The surface that the binder covered on CheX, a chemotaxis phosphatase from Hydrogenimonas thermophila, was mostly helical. It combined nonpolar and aromatic side chains with a run of acidic ones.

The target sequence was: MKDIIILSVKEYSDIYFSEDIEIVEKIEFEKCKCVKILLSGAKNFFLVLRVSDESLTKMSKKLFGIVNEDMKIDLIKEMLNIIAGNIQTKLNKGYELSLPILCDKCKVKNGLFFKNSILEIAVSIQKQ

The binder was a 112-residue nanobody that began as: EVQLVESGGGLVQAGGSLRLSCVASGITLSRGFMAWYRQPPGNERDWVATITDGNTYYADSVKGRFTVSRDNAKNTLYLQMNSLEPEDTATYYCWDGKRPIWGQGTLVTVSS

Structure prediction before any mutation:
């Protein structure tokens, strides 16, 4: 599972930013947005994505030249749709994806942390 | 393979209207970001408008004049451009938020 998540996040960063992304030991988020998506299949689980507010600001400016809170929400939901879709494909076991929904928690207990010049993100799994 | 094809550009008088179309093949456009960009002659590509699952967003220069929409049954993104100004003269491109590749675009020329 960890390797599939790593490959899926690296693929996202490469395609959309033409930049590799490195695994780091930990990120302390001052402000973030959190979204989760249900993968339904042999074992149901949530994939949880946390993105720093600074990263969403950089992404908004780079892509659209504006910064807007609704745009940041739309961006993190789209990021999760793409990363979860990559994971779904690599699992290749008939998993179905829900719609992404907001979550409240920026603290990450058990997750993978990724960082490059634009992105500071965390990806974790939660049991349903 | 994903392909996006822009059409509907042309020559129009200032104050006029045009409707641009972007037809997708190789994907279904029912979800996700779709956006319009434009490149004025001799200038860099600028963002124009974005549609998401629940929202639309516009550059300040086009607010109130342009409307982005999509027709999922036709797999098509639209840009309705009203009250056109000479400054709107550009090649217009659509983008699906997933590819770094741009199509040929559709040229809009607004004469005064």
């Amino acid at each position: 599972m960890k390797d599939i998540i790593i490959l899926s996040v690296k693929e996202y960063s490469d395609i959309y930013f033409s930049e590799d992304i490195e695994i780091v030991e930990k990120i302390e988020f001052e402000k973030c947005k959190c979204v989760k998506i249900l993968l339904s299949g042999a074992k149901n689980f949530f994939l949880v994505l946390r993105v720093s507010d600074e990263s969403l600001t950089k992404m908004s400016k780079k892509l659209f030249g504006i910064v807007n809170e609704d745009m940041k929400i739309d961006l993190i939901k789209e990021m999760l749709n793409i990363i979860a879709g990559n994971i779904q494909t690599k699992l290749n076991k008939g998993y179905e994806l829900s719609l992404p929904i907001l979550c409240d928690k920026c603290k990450v207990k058990n997750g993978l942390f990724f960082k490059n010049s634009i992105l500071e993100i965390a990806v974790s799994i939660q049991k349903q | 393979e994903v392909q996006l094809v822009e059409s509907g550009g042309g020559l129009v008088q200032a104050g006029g209207s045009l409707r641009l179309s972007c037809v997708a093949s190789g994907i279904t456009l029912s979800r996700g970001f779709m956006a319009w960009y434009r490149q004025p002659p001799g200038n860099e590509r600028d963002w124009v408008a974005t549609i998401t699952d629940g929202n639309t967003y516009y550059a300040d220069s086009v607010k109130g004049r342009f409307t982005v929409s999509r027709d999922n049954a036709k797999n098509t993104l639209y840009l309705q451009m009203n009250s056109l100004e000479p400054e709107d003269t550009a090649t217009y491109y659509c983008w699906d938020g997933k590819r770094p590749i741009w199509g040929q675009g559709t040229l809009v020329t607004v004469s005064s």

Residues are numbered sequentially along each chain, not by an antibody scheme. Every structure and outcome here was predicted by computer, and none was measured.

In the starting model, the binder's CDR2 loop hydrogen-bonded to target Asp74 through Thr52, Asn55 and Tyr57. In CDR1, Phe33 lay against target Phe64, Met71, Asp74, Leu75 and Glu78, while Lys98 of CDR3 met target Tyr16. From the framework, Tyr37 bonded to the backbone of target Leu63, and Trp47 covered target Phe64 and Ile66. Each variant carried substitutions in the binder and was compared with the template, meaning the best design so far.

Gly32His+Tyr57Lys made the modelled interaction weaker. In the template, Gly32 of CDR1 only grazed target Glu78, whereas Tyr57 rested on target Asp70, Met71 and Asp74, hydrogen-bonding to Asp74 and to the backbone of the other two. The variant could not be placed reliably. Losing the tyrosine was a plausible cause, though the histidine may have contributed.

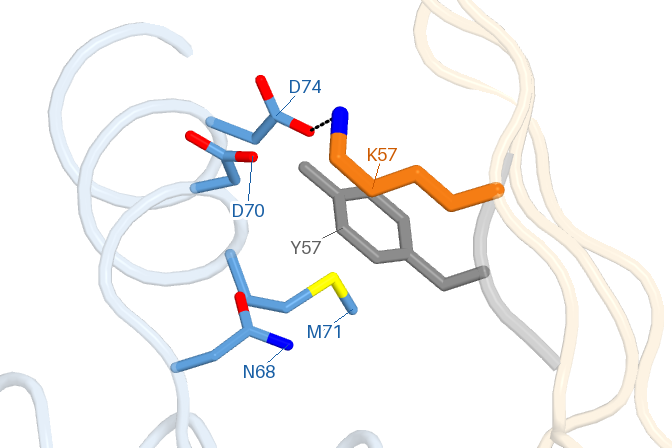
Tyr57Lys is shown with the old side chain gray, the new one orange, and target Asn68, Asp70, Met71 and Asp74 blue. Dashes in these pictures mark polar contacts in a single prediction; a bond that most other predictions lack is treated as absent in the text.

Tyr57Asn alone had a strongly negative predicted effect, and no dependable binding geometry emerged. Asparagine can form hydrogen bonds, but it probably lacked the reach and broad ring surface with which tyrosine engaged target Asp70, Met71 and Asp74.

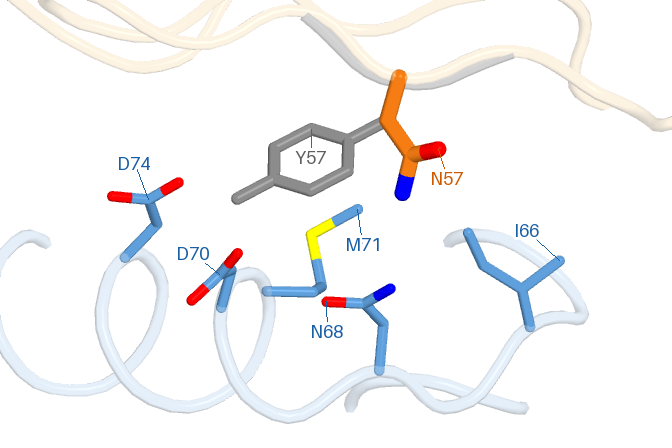
Tyr57Asn is overlaid on the template's pose beside target Asp70, Met71 and Asp74.

Tyr57Arg+Pro100Gly was far inferior by the score. Pro100 in CDR3 had only brushed target Ile15, and the new contacts were uncertain. Arginine might seem suited to the target's aspartates, but any attraction apparently failed to offset the lost ring, a loop loosened by glycine, or both.

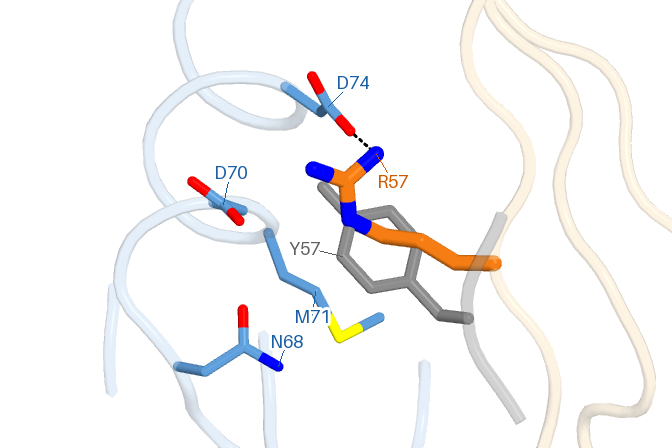
Tyr57Arg appears with target Asn68, Asp70, Met71 and Asp74.

Phe33Lys+Thr50His+Thr52Trp was computed to be highly unfavorable. It put a charge where Phe33 had met a partly nonpolar patch, and enlarged the CDR2 residues that had touched target Phe64 (Thr50) and bonded to target Asp74 (Thr52). Charge burial or crowding could have been responsible, but no trustworthy complex was available to tell.

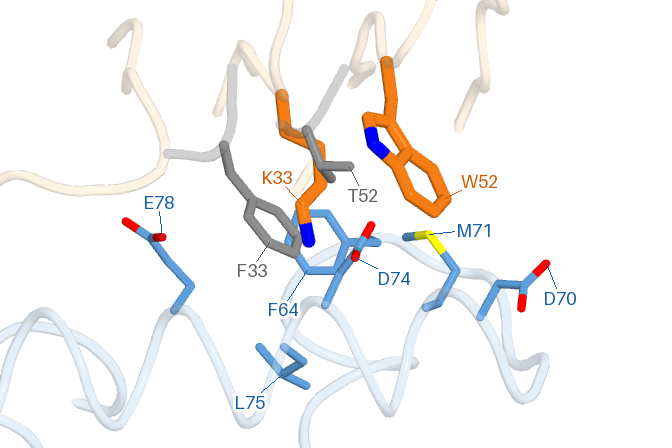
Phe33Lys and Thr52Trp are drawn near target Phe64, Met71, Asp74 and Glu78.

Thr52Ser left the modelled interaction essentially unchanged, and the template was kept. Serine preserved both the hydrogen bond and the packing with target Asp74, which suggested that the hydroxyl mattered here and threonine's methyl group added little.

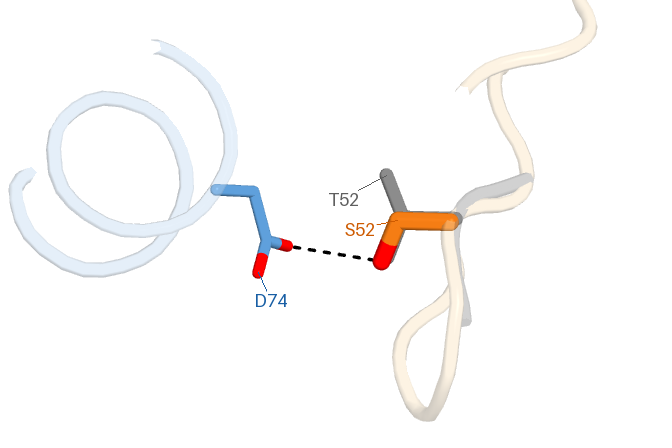
Thr52Ser is shown next to target Asp74.

With Tyr57Asp, the modelled interaction became much weaker, and the binder found no convincing placement. Besides removing the ring, the substitution introduced a carboxylate at a position that had faced target Asp70 and Asp74, so repulsion probably compounded the loss.

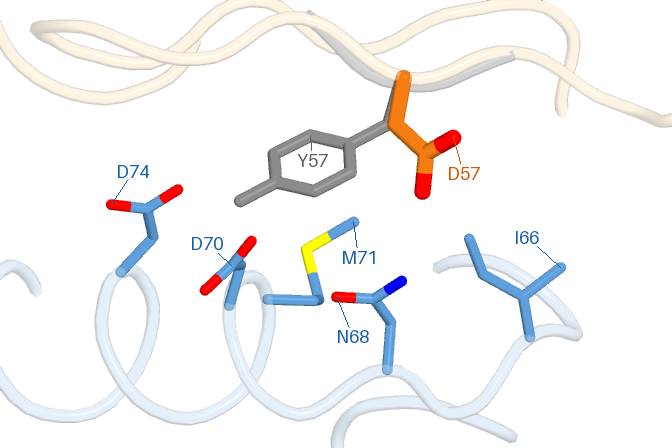
Tyr57Asp is superimposed on the template's pose near target Asp70, Met71 and Asp74.

The predicted effect of Arg31Lys+Asp53Ile+Asn55Ser was negative. Arg31 in CDR1 had leaned on target Leu99, but lysine merely skimmed target Glu78. Ile53 in CDR2 gained only marginal contact with target Glu78 and Asn81. Ser55 lost asparagine's hydrogen bond to target Asp74, and binder Tyr57 lost its bond to the target Met71 backbone. A thinner polar network was a likely explanation, though no substitution was isolated.

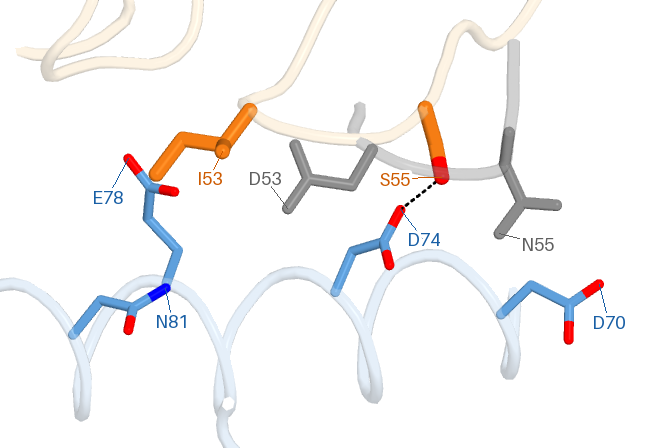
Asn55Ser and Asp53Ile appear with target Asp70, Asp74, Glu78 and Asn81.

Phe33Leu+Gly97Val made the modelled interaction stronger and became the template. The smaller Leu33 retained contact with target Phe64 and Glu78 only. In CDR3, where glycine had hardly reached target Tyr16, Val97 bonded to it through its backbone and nestled against target Glu78 and Ile82. Binder Pro100 also gained contact with target Tyr16, while binder Thr50 left target Phe64. Valine may have steadied the loop, but the gain belonged to the pair.

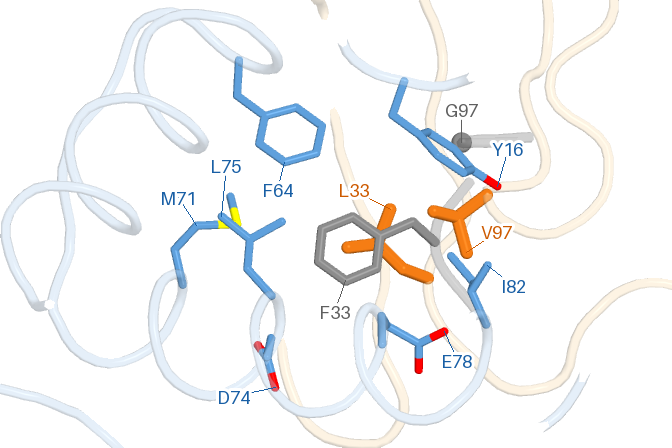
Phe33Leu and Gly97Val are drawn among target Tyr16, Phe64, Glu78 and Ile82.

Leu33Trp+Lys98Tyr was far inferior to this template by the score. Trp33 added contact with target Asp74 and Leu75 and a backbone hydrogen bond to target Glu78. Tyr98 bonded through its backbone to target Tyr16 and pressed on target Ile82, both of which lysine had only grazed. These richer contacts did not explain the result.

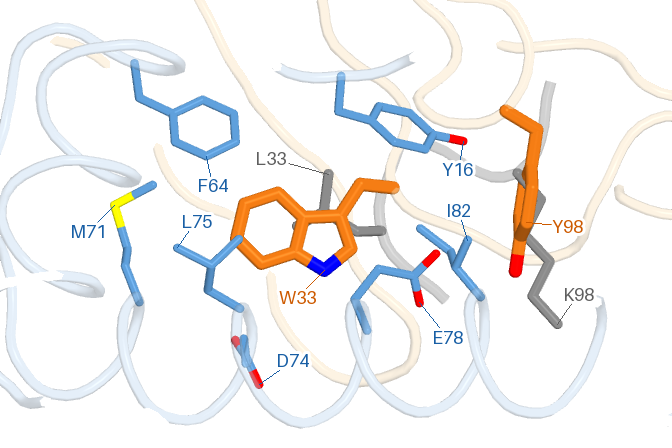
Leu33Trp and Lys98Tyr are shown with target Tyr16, Phe64, Asp74, Leu75, Glu78 and Ile82.

Tyr57Lys+Trp95Arg+Lys98Val was computed to be unfavorable. Lys57 formed a salt bridge with target Asp74, Val98 met target Glu78 and Ile82, and CDR3 position 95 had no stable contact before or after. However, the binder shifted: its Thr52 and Asn55 lost their bonds to target Asp74, and its Asp96 approached the like-charged target Glu78. The salt bridge seemingly could not pay for that rearrangement.

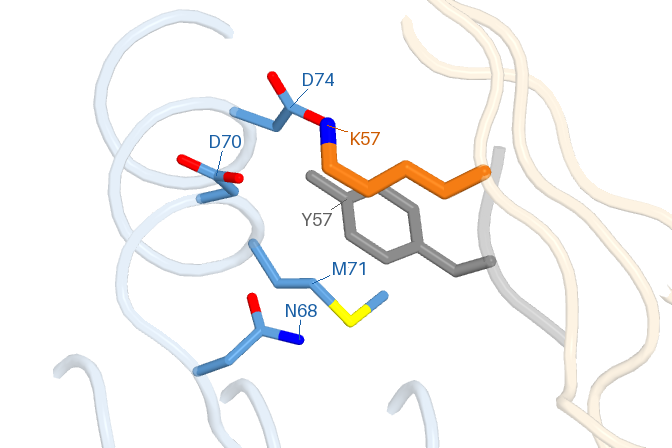
Tyr57Lys is pictured beside target Asn68, Asp70, Met71 and Asp74.

Gly32Asn+Tyr57Lys+Val97Leu had a large negative predicted effect. With no reliable complex, the new contacts were unknown. The variant again gave up the tyrosine's bonds, and it also enlarged two binder residues that had been near target Glu78, so several causes were possible.

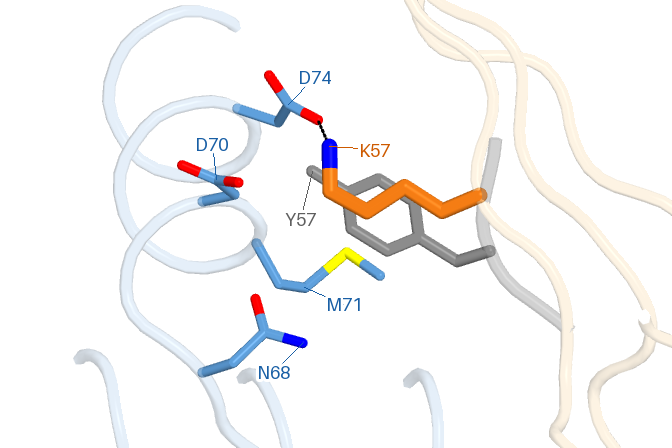
Target Asn68, Asp70, Met71 and Asp74 are drawn around Tyr57Lys.

Pro100Asn was superior by the score and was carried forward. Proline had rested on target Ile15 and Tyr16, and asparagine kept only Ile15. Nearby, though, binder Lys98 gained a backbone hydrogen bond to target Tyr16 and packing against target Ile82. Proline restricts backbone geometry, so its removal may have let CDR3 settle more closely on the target.

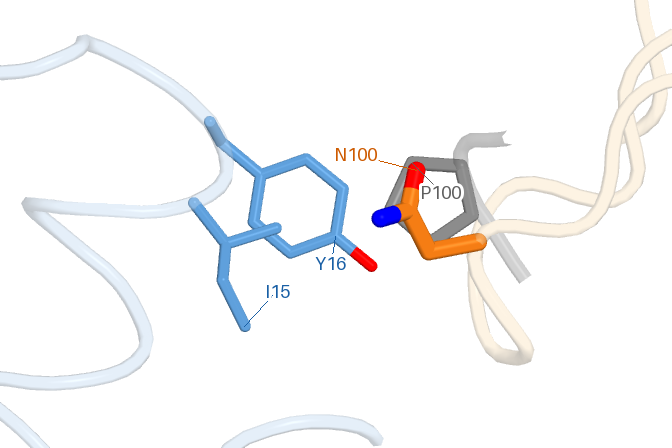
Pro100Asn appears beside target Ile15 and Tyr16.

The modelled interaction got much weaker with Leu33Arg+Lys98Tyr+Asn100Asp. In the template, Leu33 touched target Glu78, Lys98 lay against target Asn81 and Ile82, and Asn100 met target Ile15. The variant had no credible docking arrangement. As with the earlier lysine, a charge at binder position 33 may have been poorly tolerated, although neither was tested alone.

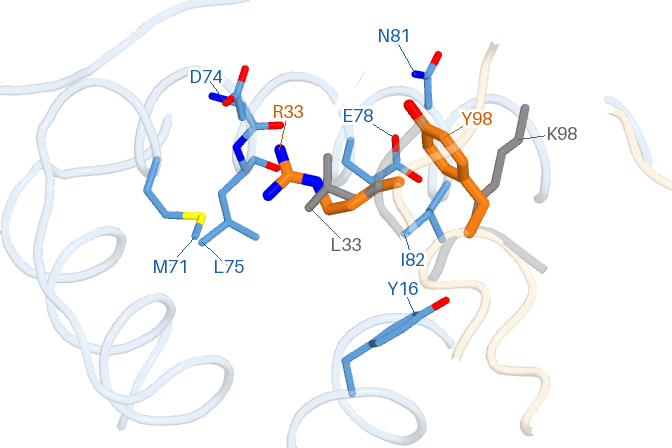
Lys98Tyr and Leu33Arg are overlaid on the template's pose near target Tyr16, Asp74, Glu78 and Ile82.

Tyr57Ile+Val97Tyr was computed to be very unfavorable. Ile57 still touched target Ile66, Asn68 and Met71 but made none of tyrosine's hydrogen bonds. Tyr97 kept the backbone bond to target Tyr16, added a bond to target Tyr12 and packed widely, while binder Leu33 and Lys98 lost their packing on target Glu78 and Ile82, respectively. The missing bonds, displacement of neighbours by the new ring, or both could have accounted for the decline.

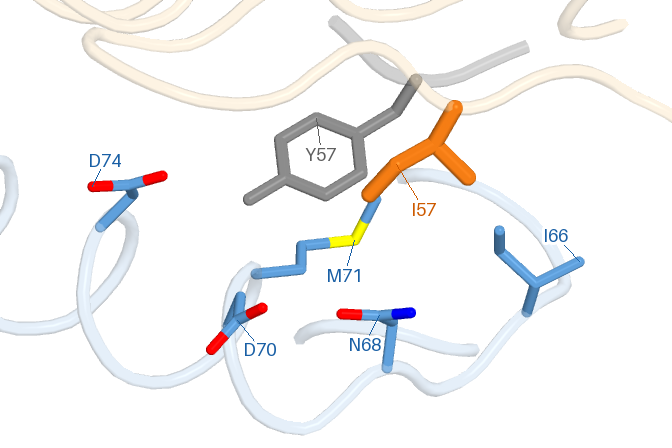
Tyr57Ile is shown with target Ile66, Asn68, Asp70, Met71 and Asp74.

Lys98Tyr alone was about neutral by the score and was not adopted. Like lysine, tyrosine made backbone hydrogen bonds to target Tyr16 and Glu78 and lay against target Asn81 and Ile82. Main-chain bonds need no particular side chain, which may explain the tolerance. The result also pointed to Leu33Arg, Asn100Asp or their combination as the trouble in the earlier variant containing them.

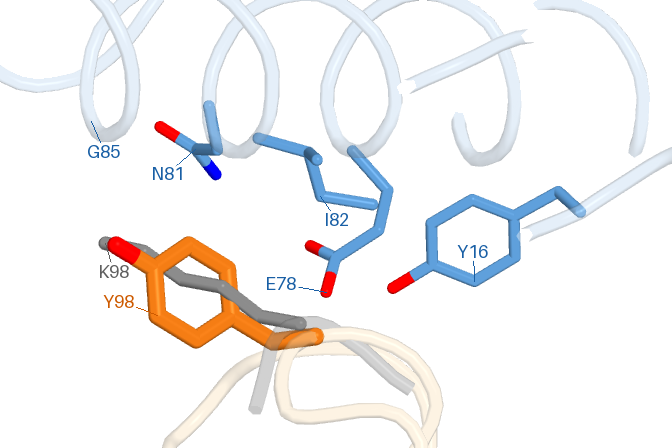
Lys98Tyr is drawn with target Tyr16, Glu78, Asn81, Ile82 and Gly85.

For Asn55Lys, the predicted effect was negative. The longer side chain exchanged a hydrogen bond to target Asp74 for packing and a salt bridge with target Asp70. Surface salt bridges often yield little because water competes for both charges, and this one appeared to be worth less than the bond it replaced.

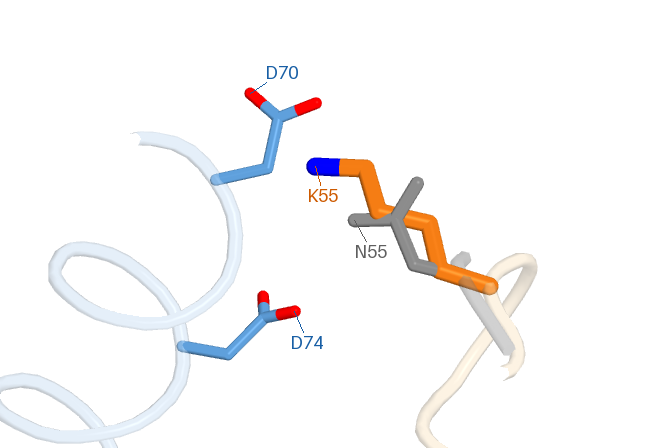
Asn55Lys appears with target Asp70 and Asp74.

Thr50Ile+Tyr57Leu+Lys98Phe left the modelled interaction far weaker. Thr50 had touched target Met71, and Lys98 had met target Asn81 and Ile82, but their nonpolar replacements could not be located with confidence. Leucine could not supply the hydroxyl of binder Tyr57, a likely though unisolated contributor.

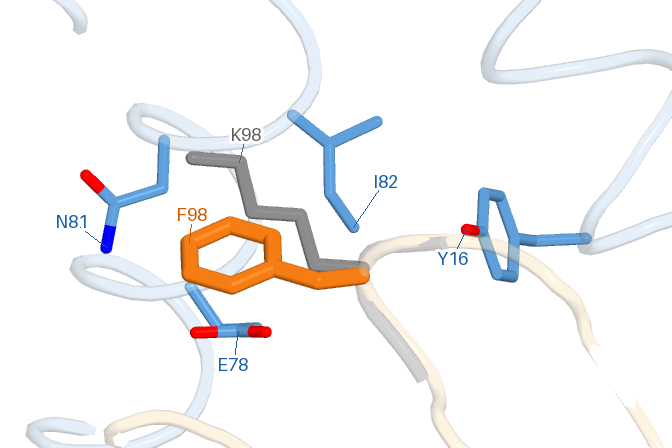
Lys98Phe is superimposed on the template's pose beside target Tyr16, Glu78, Asn81 and Ile82.

By the score, Asn55Val+Tyr58Ser was greatly inferior. Val55 lost the hydrogen bond to target Asp74 and made no lasting contact instead. Ser58 in CDR2 just reached target Ile66, and binder Thr50 regained target Phe64. The lost bond fitted the other results at position 55, although Tyr58, despite having no steady target contact, may have supported the binder's own structure.

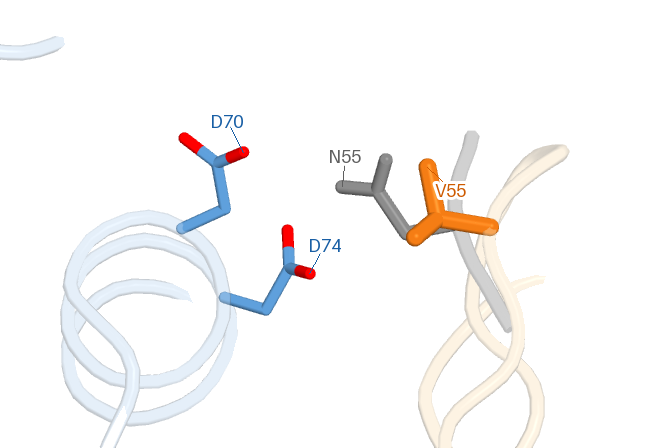
Asn55Val is pictured near target Asp70 and Asp74.

Gly32Ala+Lys98Tyr+Arg99Tyr was computed to be favorable and became the template. Ala32 gave up glycine's faint contact with target Glu78. Tyr98 kept lysine's backbone bonds and packing while adding packing against target Glu78, and Tyr99 in CDR3 brushed target Tyr16 where arginine had made no stable contact. Since Lys98Tyr alone had been neutral, the gain presumably required at least one of its companions, perhaps through loop shape. The contacts offered little further explanation.

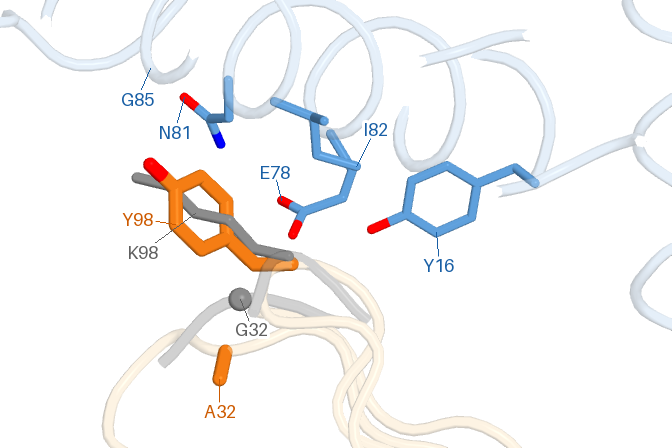
Lys98Tyr and Gly32Ala are shown with target Tyr16, Glu78, Asn81, Ile82 and Gly85.

That variant was the best overall, carrying Gly32Ala+Phe33Leu+Gly97Val+Lys98Tyr+Arg99Tyr+Pro100Asn. It was far superior to the starting design by the score, and its interface was predicted with confidence.

Its sequence was: EVQLVESGGGLVQAGGSLRLSCVASGITLSRALMAWYRQPPGNERDWVATITDGNTYYADSVKGRFTVSRDNAKNTLYLQMNSLEPEDTATYYCWDVYYNIWGQGTLVTVSS

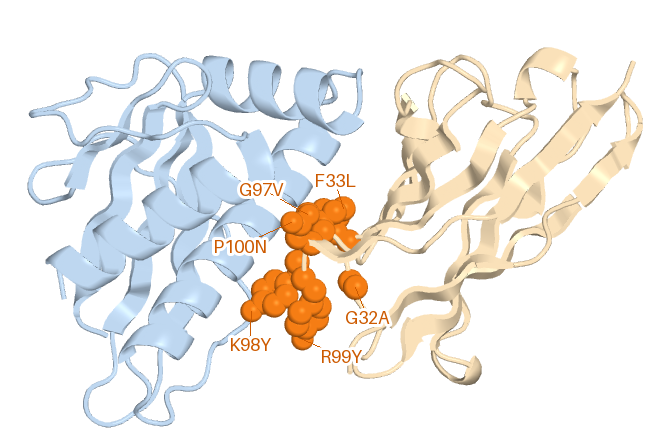
The whole final complex is shown with the target pale blue, the binder pale orange, and side chains that differ from the start as orange spheres.

The predictions favored a binder that surrounded target Asp74 with neutral hydrogen-bonding groups: a small hydroxyl side chain at position 52, asparagine at 55 and, above all, tyrosine at 57. That tyrosine combined ring packing with bonds to target Asp74 and the backbone of target Asp70 and Met71, and every variant lacking it fared worse. Framework Tyr37 and Trp47 held the region of target Leu63, Phe64 and Ile66, although neither was varied.

In CDR3, the predictions favored backbone bonds from Val97 and Tyr98 to target Tyr16, with Tyr98 also lying along target Glu78, Asn81 and Ile82, and asparagine in place of proline at 100. Leucine at binder position 33, against target Glu78, was favored together with Val97, as were Ala32 and Tyr99 together with Tyr98. On this computed evidence, the changes to avoid were replacing Tyr57, trading the bonds to target Asp74 for salt bridges and, less certainly because they came only in combinations, putting a charged or very bulky residue at binder position 33 or one larger than valine at 97.